The target was large ribosomal subunit protein uL29.

Target sequence: MNAKDLRDKTVDELRDELANLKKESFNLRFQQATGQLENTAGIKAARRNAARVKTILNEKAAAAAE

Starting minibinder sequence: KPGENFEDFKAYMERAARLLRATGSQRIFNLIVELAGEWFELLTDEEIDEAVRFLKENMPDLEDLVKAIERKAEEVKARRASQ

This is the structural model for those sequences.
């Protein structure tokens, strides 16, 4: 999902997306701890996507305060 | 979806408890406590209180884990109150 698609979402949709990305990261970290995860790229991708969503949420919050 | 994150937390904690019981690992213990703290950031203060109550009622055999998670819950609520 690219930045343009994220900016078209509402604040509520972005909060849900952020929560889902964090929960995905939690599951992958458990899989890693049990030796079931062969590729850690998913953990890094979830973190990058969560940071992007958080940035856009901050932008929308700032715009709403104007 | 009201309460969805809290319901997901309970499901994850049930799986996490099974993993800790199976391994007895300090590394797994520490991971569970860290993730509980991160999970609490997705919950309201009321849901955090209910989460701690759920753990005490459903995992009395894991007393040290529940105490560590309760400490994390208080840290999150205290940080929020200071902002």
């Amino acid at each position: 999902m690219n930045a343009k698609d994220l900016r078209d979402k509402t604040v509520d949709e972005l909060r849900d997306e952020l929560a889902n990305l964090k929960k995905e990261s939690f599951n992958l970290r458990f899989q890693q701890a049990t030796g079931q995860l062969e590729n850690t790229a998913g953990i890094k991708a979830a973190r990058r996507n969560a940071a992007r969503v958080k940035t856009i949420l901050n932008e929308k919050a700032a715009a709403a305060a104007e | 979806k009201p309460g969805e994150n809290f319901e997901d937390f309970k499901a994850y904690m049930e799986r996490a408890a099974r993993l800790l019981r199976a391994t007895g690992s300090q590394r797994i213990f520490n991971l569970i406590v860290e993730l509980a703290g991160e999970w609490f950031e997705l919950l309201t203060d009321e849901e955090i209180d209910e989460a701690v109550r759920f753990l005490k009622e459903n995992m009395p055999d894991l007393e040290d884990l529940v105490k560590a998670i309760e400490r994390k819950a208080e840290e999150v609520k205290a940080r929020r109150a200071s902002q």

All structures and effects described here came from computed predictions, and none was measured.

## Candidate 1: E38D

With E38D, the modelled complex seemed about as tightly bound as before. Glu38, on binder helix 2, lay against the target's Phe26 and formed a salt bridge with its Arg29, and Asp38 did both as well. Aspartate is one methylene shorter but carries the same charge, and its reach apparently sufficed. The starting design remained the parent sequence.

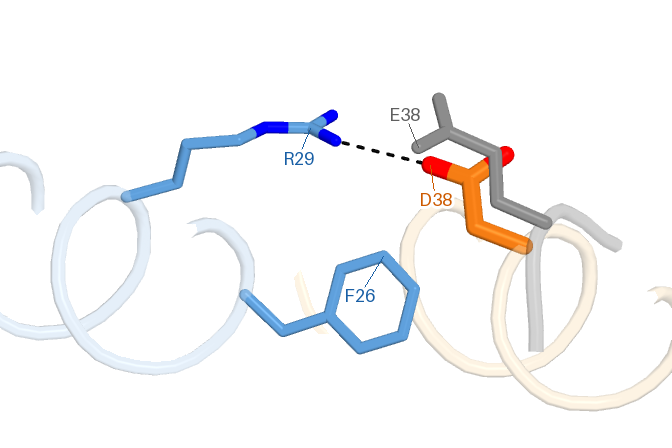
E38D is shown with the old side chain in gray, the new one in orange and target residues Phe26 and Arg29 in blue. Here and below, any dashes link polar atoms that lie close in one sampled model; the text goes by what most predictions agree on, which may be fewer bonds.

## Candidate 2: E4K and R27E

As a result of E4K and R27E, predicted affinity decreased. In the parent sequence, Glu4 on helix 1 only grazed the target's Lys23, and Arg27 on helix 2 only grazed the target's Ala33. The candidate could not be placed reliably, so its contacts were unknown. A new lysine near Lys23 may have been repelled, but the two charge reversals came together and neither could be blamed alone. Both were dropped.

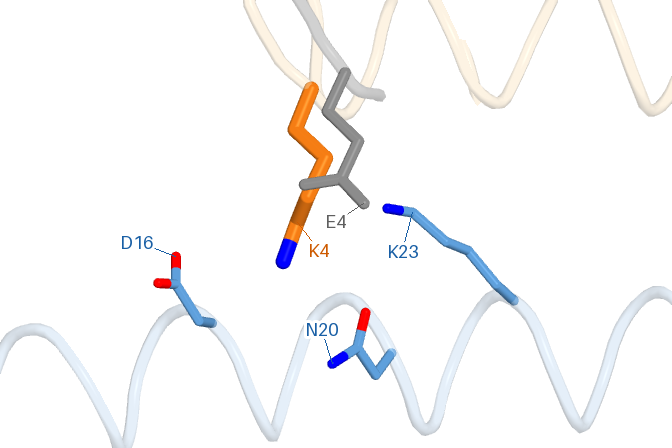
E4K is shown with target residues Asp16, Asn20 and Lys23.

## Candidate 3: E38Y

For E38Y, the prediction was much worse binding. The parent's Glu38 had touched the target's Phe26 and paired with its Arg29, whereas the tyrosine variant had no dependable binding position. Tyrosine removed the charge and added a large, rigid ring, which may have been hard to fit beside those two residues. The parent sequence was kept.

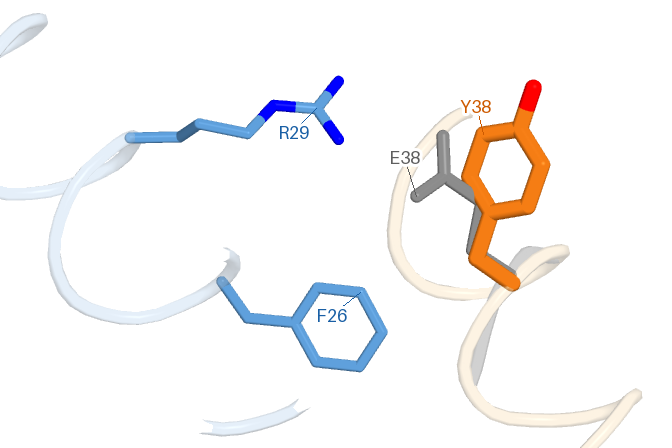
E38Y is laid onto the parent's pose, with target residues Phe26 and Arg29.

## Candidate 4: L42K

Variant L42K had far lower predicted affinity than the parent sequence and was set aside. Leu42, on binder helix 2, had rested against the target's Ala19, and with lysine there the arrangement of the complex became uncertain. The methyl group of alanine suits a nonpolar partner. Lysine probably matched it poorly, and would also have brought a positive charge near the target's Lys22 and Lys23.

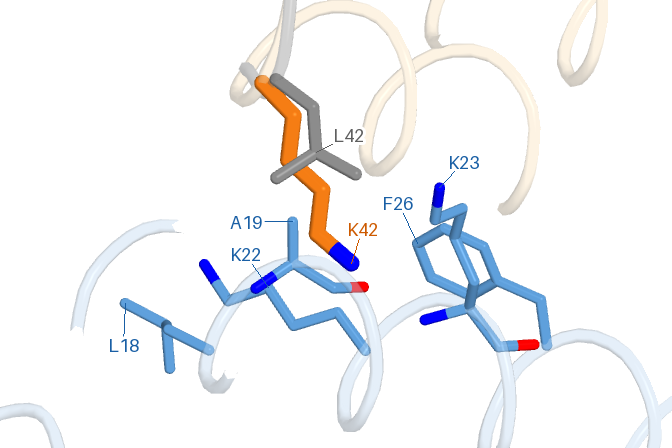
L42K is laid onto the parent's pose, with target residues Leu18, Ala19, Lys22, Lys23 and Phe26.

## Candidate 5: K77R

With K77R, the two proteins were predicted to bind about as tightly as before. Position 77, on binder helix 4, made no lasting contact with the target as either lysine or arginine. Exchanging one positive side chain for another there presumably left the interface undisturbed. The parent sequence kept Lys77.

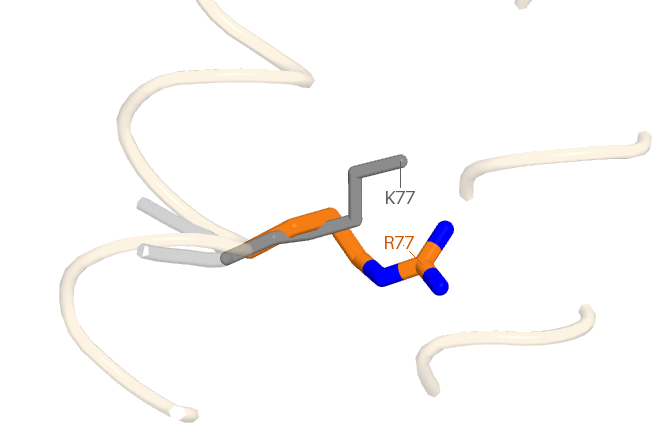
K77R is shown with no target residue close enough to be drawn.

## Candidate 6: A16I

A16I lowered the predicted affinity and was not carried forward. Ala16, on binder helix 1, sat against the ring of the target's Phe30, but no trustworthy complex emerged with Ile16. Isoleucine is more hydrophobic than alanine, yet it branches right beside the backbone, and in this parent sequence there may have been too little room for it.

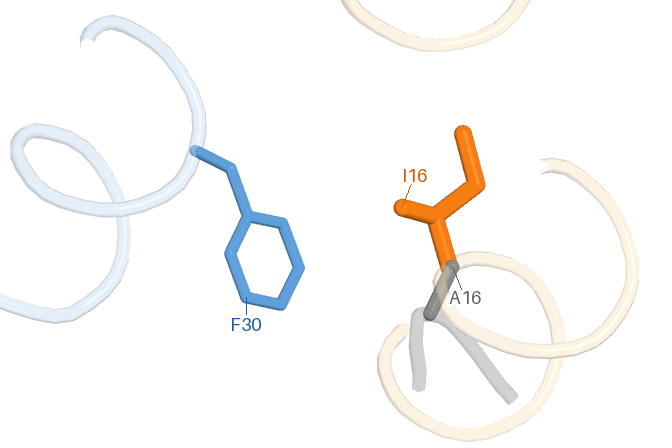
A16I is shown with target residue Phe30.

## Candidate 7: K1S and E57K

For K1S with E57K, the computed verdict was better binding, and this candidate became the parent sequence. Neither binder position 1, in a loop, nor position 57, on helix 3, touched the target consistently before or after the change. The contacts therefore did not explain the gain, and it could not be assigned to either mutation alone.

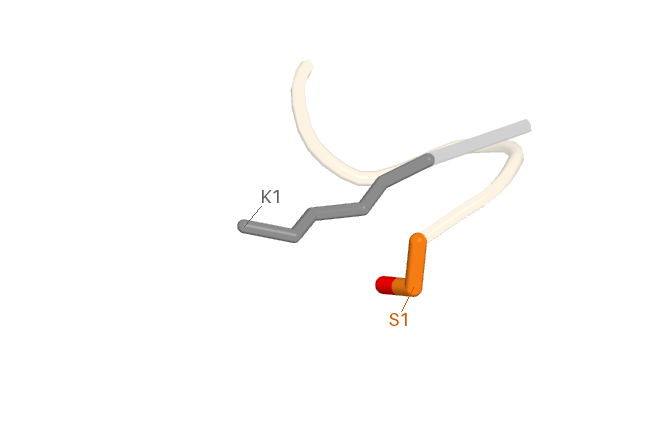
K1S is shown with no target residue near enough to appear.

## Candidate 8: I28L

Variant I28L was predicted to have lower affinity than the new parent sequence. Ile28, on binder helix 2, had contacted the target's Ala33, whereas Leu28 met its Phe30 instead. The binder's Ile32 also gained contact with Phe30, but its Arg27 lost a hydrogen bond to the backbone of Ala33, and its Leu42 parted from the target's Phe26.

Leucine and isoleucine differ only in where they branch, so shape seemed to matter here, with effects reaching along the helix. Ile28 was retained.

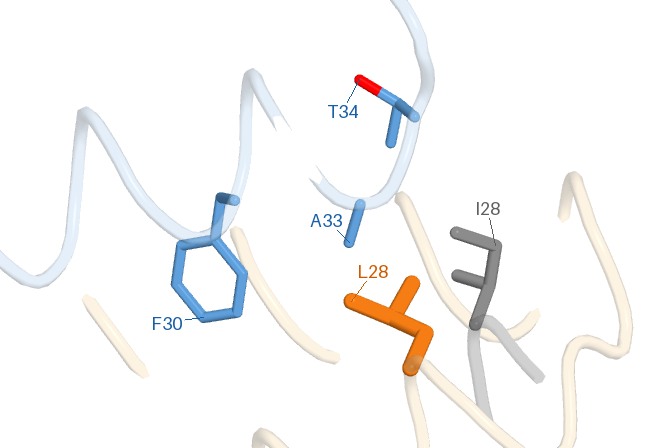
I28L is shown with target residues Phe30, Ala33 and Thr34.

## Candidate 9: E38I

With E38I, the modelled complex seemed far more loosely bound, and the mutation was discarded. The binder could no longer be positioned with confidence, so nothing showed what replaced the contacts of Glu38 with the target's Phe26 and Arg29. Isoleucine cannot pair with arginine, and it is bulky close to the backbone. Taken with the tyrosine result, this suggested that an awkward shape could matter at least as much as the missing charge.

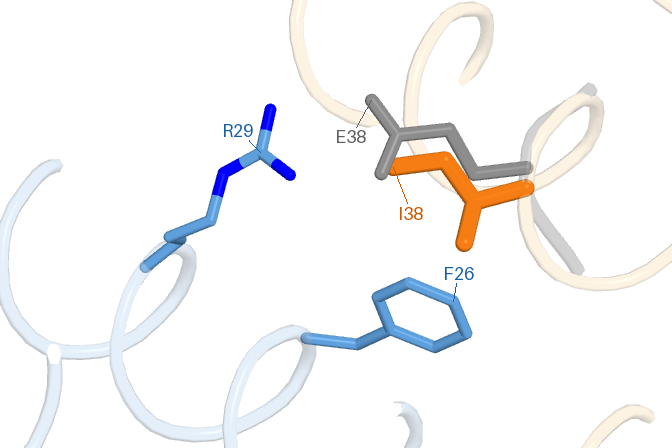
E38I is laid onto the parent's pose, with target residues Phe26 and Arg29.

## Candidate 10: F40L

As a result of F40L, expected affinity fell. Neither Phe40 nor Leu40, on binder helix 2, made steady contact with the target, yet the nearby Leu42 lost its contacts with the target's Lys23 and Phe26. The larger ring may have supported the binder's own packing and so helped to hold the contacting residues in place. The parent sequence kept Phe40.

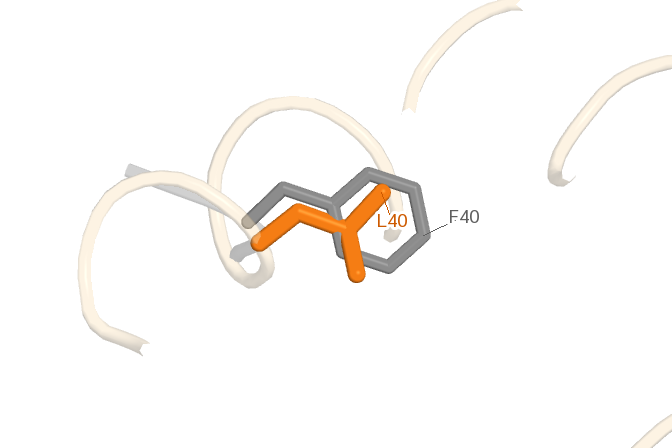
F40L is shown with no target residue within drawing range.

## Candidate 11: Y12F

For Y12F, the prediction was better binding, and the mutation joined K1S and E57K in the parent sequence. Both Tyr12 and Phe12, on binder helix 1, leaned on the target's Phe30. The mutation removed only a hydroxyl group and left the aromatic contact intact. A hydroxyl is costly to bury without a hydrogen-bond partner, so the plain ring may have suited this nonpolar spot better, although the contacts themselves showed no difference.

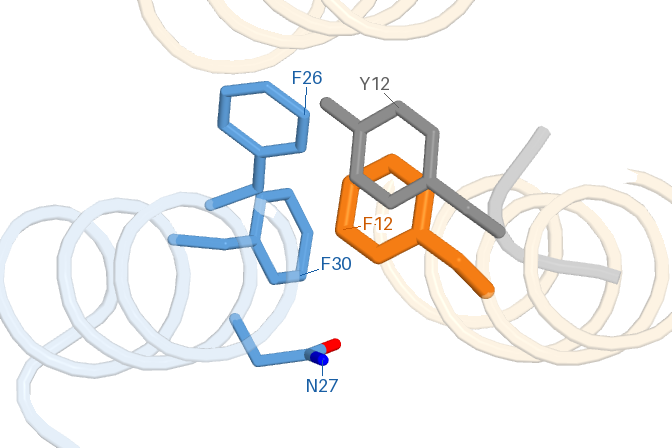
Y12F is shown with target residues Phe26, Asn27 and Phe30.

## Candidate 12: R15E and E38M

The variant carrying R15E and E38M had a predicted affinity similar to that of the parent sequence, which stayed in place. On binder helix 1, Arg15 had donated a hydrogen bond to the target's Asn27, while Glu15 found no regular partner on the target. On helix 2, Met38 kept the contact with the target's Phe26 but gave up the salt bridge to its Arg29, which the binder's Leu35 now touched.

Two polar interactions were thus lost at no clear net cost. Flexible, unbranched methionine may have fitted where tyrosine and isoleucine had not, though one mutation could also have masked the effect of the other.

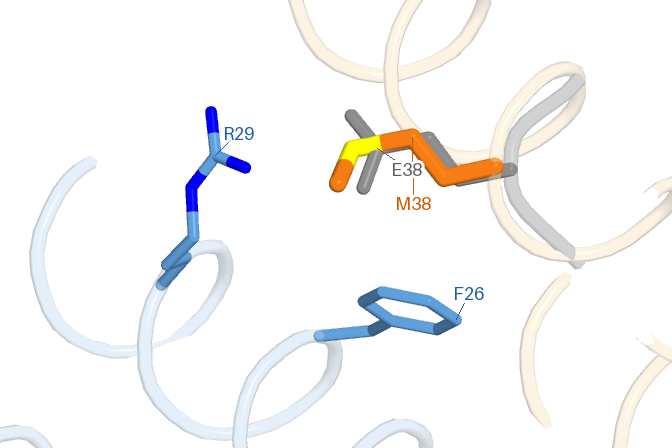
E38M is shown with target residues Phe26 and Arg29.

## Candidate 13: L35Y

With L35Y, the complex was predicted to be much more loosely bound. Leu35, on binder helix 2, had nestled against both Phe26 and Phe30 of the target, and the tyrosine variant gave no reliable bound structure. A site shared by two aromatic rings is well suited to leucine, and the longer, stiffer tyrosine with its polar tip probably did not fit. Leu35 stayed.

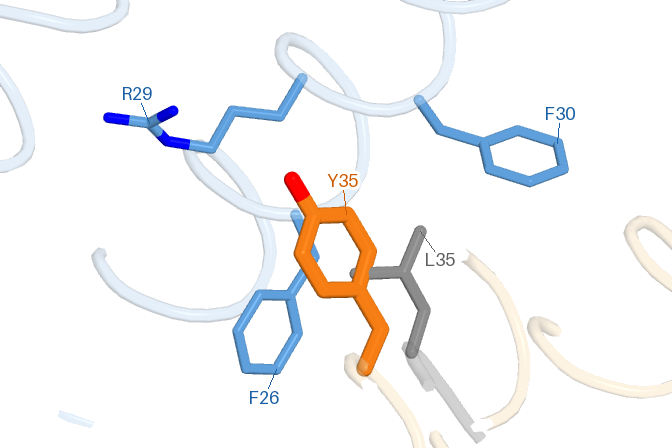
L35Y is shown with target residues Phe26, Arg29 and Phe30.

## Candidate 14: A16Y

A16Y reduced the computed affinity and was not adopted. Like alanine, Tyr16 on binder helix 1 contacted the target's Phe30, and it added a hydrogen bond to the backbone of the target's Phe26. However, the binder's Phe12 came away from Phe30, and its Asn5 no longer lay against the target's Lys23. In this parent sequence, the large ring seemed to gain its new bond at the expense of other contacts along the helix.

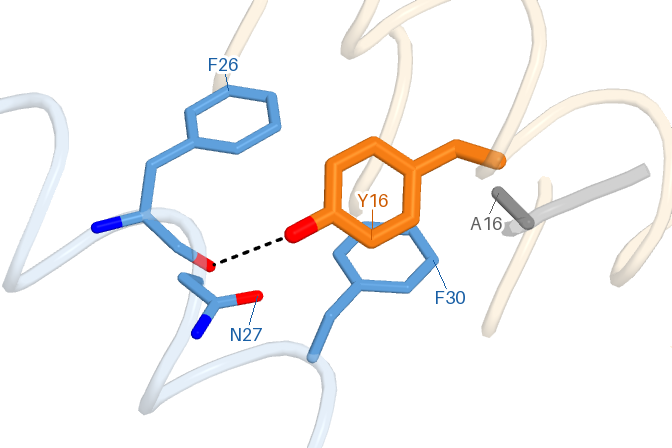
A16Y is shown with target residues Phe26, Asn27 and Phe30.

## Candidate 15: L35A

For L35A, the computed verdict was far worse binding, and the parent sequence was unchanged. Leu35 had spanned the target's Phe26 and Phe30, but Ala35 reached only Phe26. The binder's Asn5 lost both its hydrogen bond and its packing with the target's Lys23, and its Glu38 lost the salt bridge to the target's Arg29.

New contacts from binder Phe12 to target Phe26 and from binder Leu31 to target Arg29 did not compensate, and the binder's Glu4 came close to the like-charged Asp16 of the target. With both a larger and a smaller residue faring badly, Leu35 appeared to be a closely fitted anchor for the wider interface.

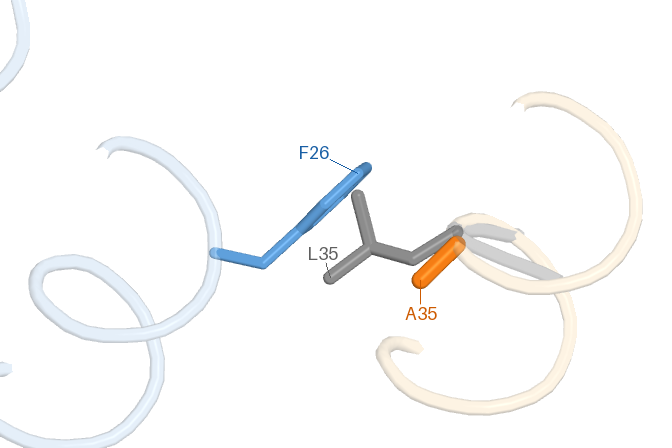
L35A is shown with target residue Phe26, with the old binder laid onto the new pose.

## Candidate 16: L19V

Variant L19V had higher predicted affinity than the parent sequence and replaced it. Leu19, on binder helix 1, had touched the target's Phe30 and Thr34, whereas Val19 touched only Phe30. The gain therefore came with less contact at this position. The shorter side chain may have let Phe30 settle more comfortably among the surrounding binder residues while still offering it a nonpolar surface.

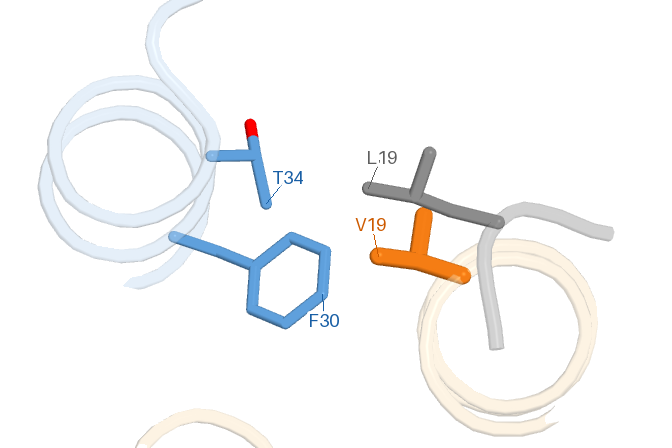
L19V is shown with target residues Phe30 and Thr34.

## Candidate 17: I32M and W39Q

With I32M and W39Q, both on binder helix 2, the modelled complex seemed far more loosely bound. Ile32 had contacted the target's Phe30, but Met32 made no persistent contact. Trp39 had lain across the target's Lys23 and Phe26, which Gln39 merely brushed. Elsewhere, the binder's Asn5 and Leu42 lost their packing against target Lys23 and Lys22, respectively, and its Arg27 lost the hydrogen bond to the backbone of target Ala33.

Tryptophan offers a broad face to an aromatic ring and to the hydrocarbon part of lysine, which glutamine cannot match. Lost nonpolar contact was a plausible cause, but the share of each mutation was unknown. Neither was kept.

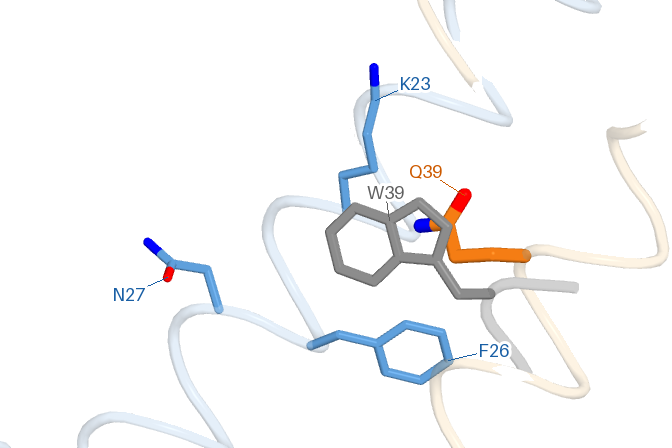
W39Q is shown with target residues Lys23, Phe26 and Asn27.

## Candidate 18: E38Q

After E38Q, predicted affinity held about level, and the parent sequence kept Glu38. The binder's Gln38 still rested on the target's Phe26, and a hydrogen bond to the target's Arg29 took the place of the salt bridge. Glutamine has nearly the shape of glutamate without its charge, so this single mutation was the clearest sign that position 38 did not need to be negative.

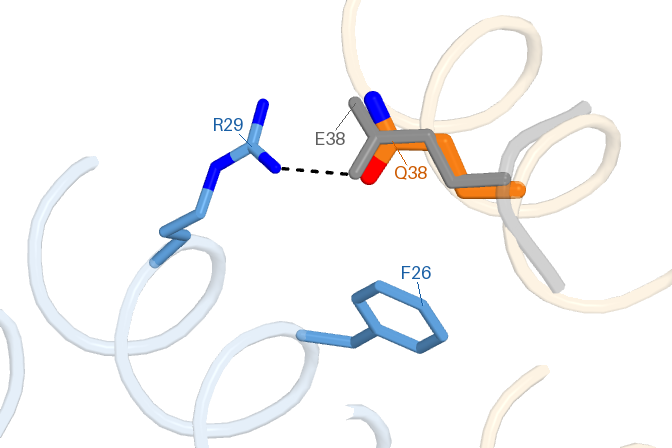
E38Q is shown with target residues Phe26 and Arg29.

## Candidate 19: A16Y alongside Val19

For A16Y, now made in the parent sequence containing Val19, the prediction was no real difference in binding. Tyr16 contacted the target's Phe30 as alanine had, this time without the backbone hydrogen bond. The binder's Phe12 shifted from target Phe30 to Asn27, its Leu42 shifted from target Lys22 to Phe26, and its Asn5 lost its packing against target Lys23.

The same mutation had been unfavorable in candidate 14, and the two parents differed only by L19V. The smaller valine, about one helical turn away, may have left more room for the ring. With no gain, Ala16 was retained.

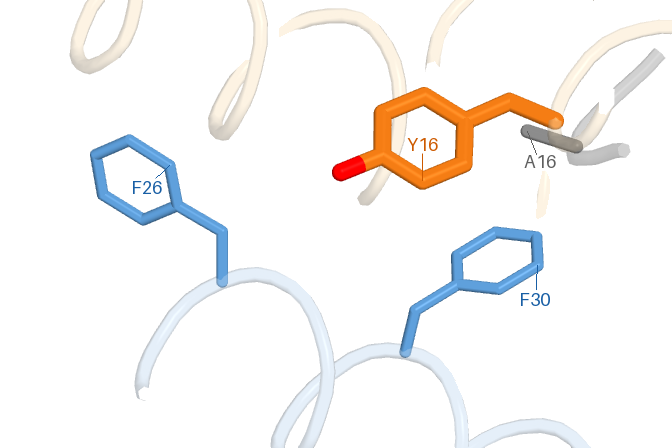
A16Y is shown with target residues Phe26 and Phe30.

## The best design and what the predictions favored

The best design was candidate 16, which carried K1S, Y12F, L19V and E57K. It was predicted to bind far better than the starting design, and its interface was modelled with confidence.

Final sequence: SPGENFEDFKAFMERAARVLRATGSQRIFNLIVELAGEWFELLTDEEIDEAVRFLKKNMPDLEDLVKAIERKAEEVKARRASQ

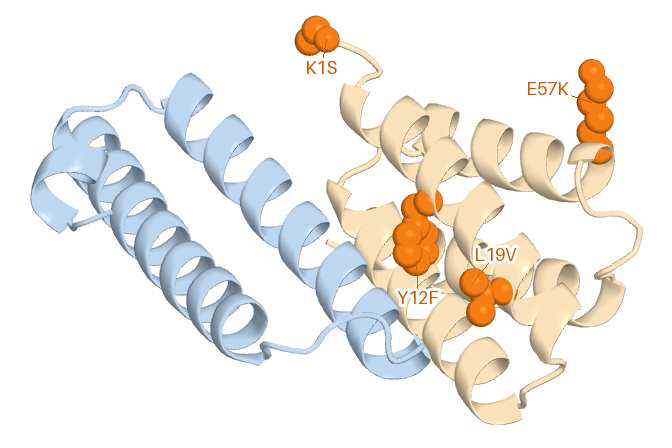
The whole final complex is shown with the target in pale blue, the binder in pale orange and the side chains that differ from the start as orange spheres.

The predictions favored a closely fitted nonpolar surface on binder helices 1 and 2, built around the target's Phe26 and Phe30. Leucine at binder position 35 touched both rings and was strongly preferred to alanine or tyrosine. The binder's Phe12, Ala16, Val19, Ile28, Leu31 and Ile32 also gathered around Phe30. Here phenylalanine was preferred to tyrosine at 12, valine to leucine at 19, and isoleucine to leucine at 28. Alanine was the safest choice at 16, where tyrosine was tolerated only alongside Val19.

Further along, the favored binder laid Trp39 against the target's Lys23 and Phe26, and Leu42 against its Ala19, Lys22 and Lys23, with binder Phe40 perhaps giving indirect support. Polar contacts ran from the binder's Asn5 and Asp8 to target Lys23, from Arg15 to target Asn27, from Arg27 to the backbone of target Ala33, and from Glu34 and Glu38 to target Arg29. Position 38 accepted glutamate, aspartate or glutamine, and also methionine when paired with R15E.

The predictions argued most strongly against resizing the binder's Leu35, placing tyrosine or isoleucine at 38, putting lysine at 42 near the target's own lysines, and giving up Ile32 and Trp39 together. They also disfavored the paired charge reversals at binder positions 4 and 27. Overall, they favored side chains shaped to fit around the target's two phenylalanines, and added bulk brought no gain.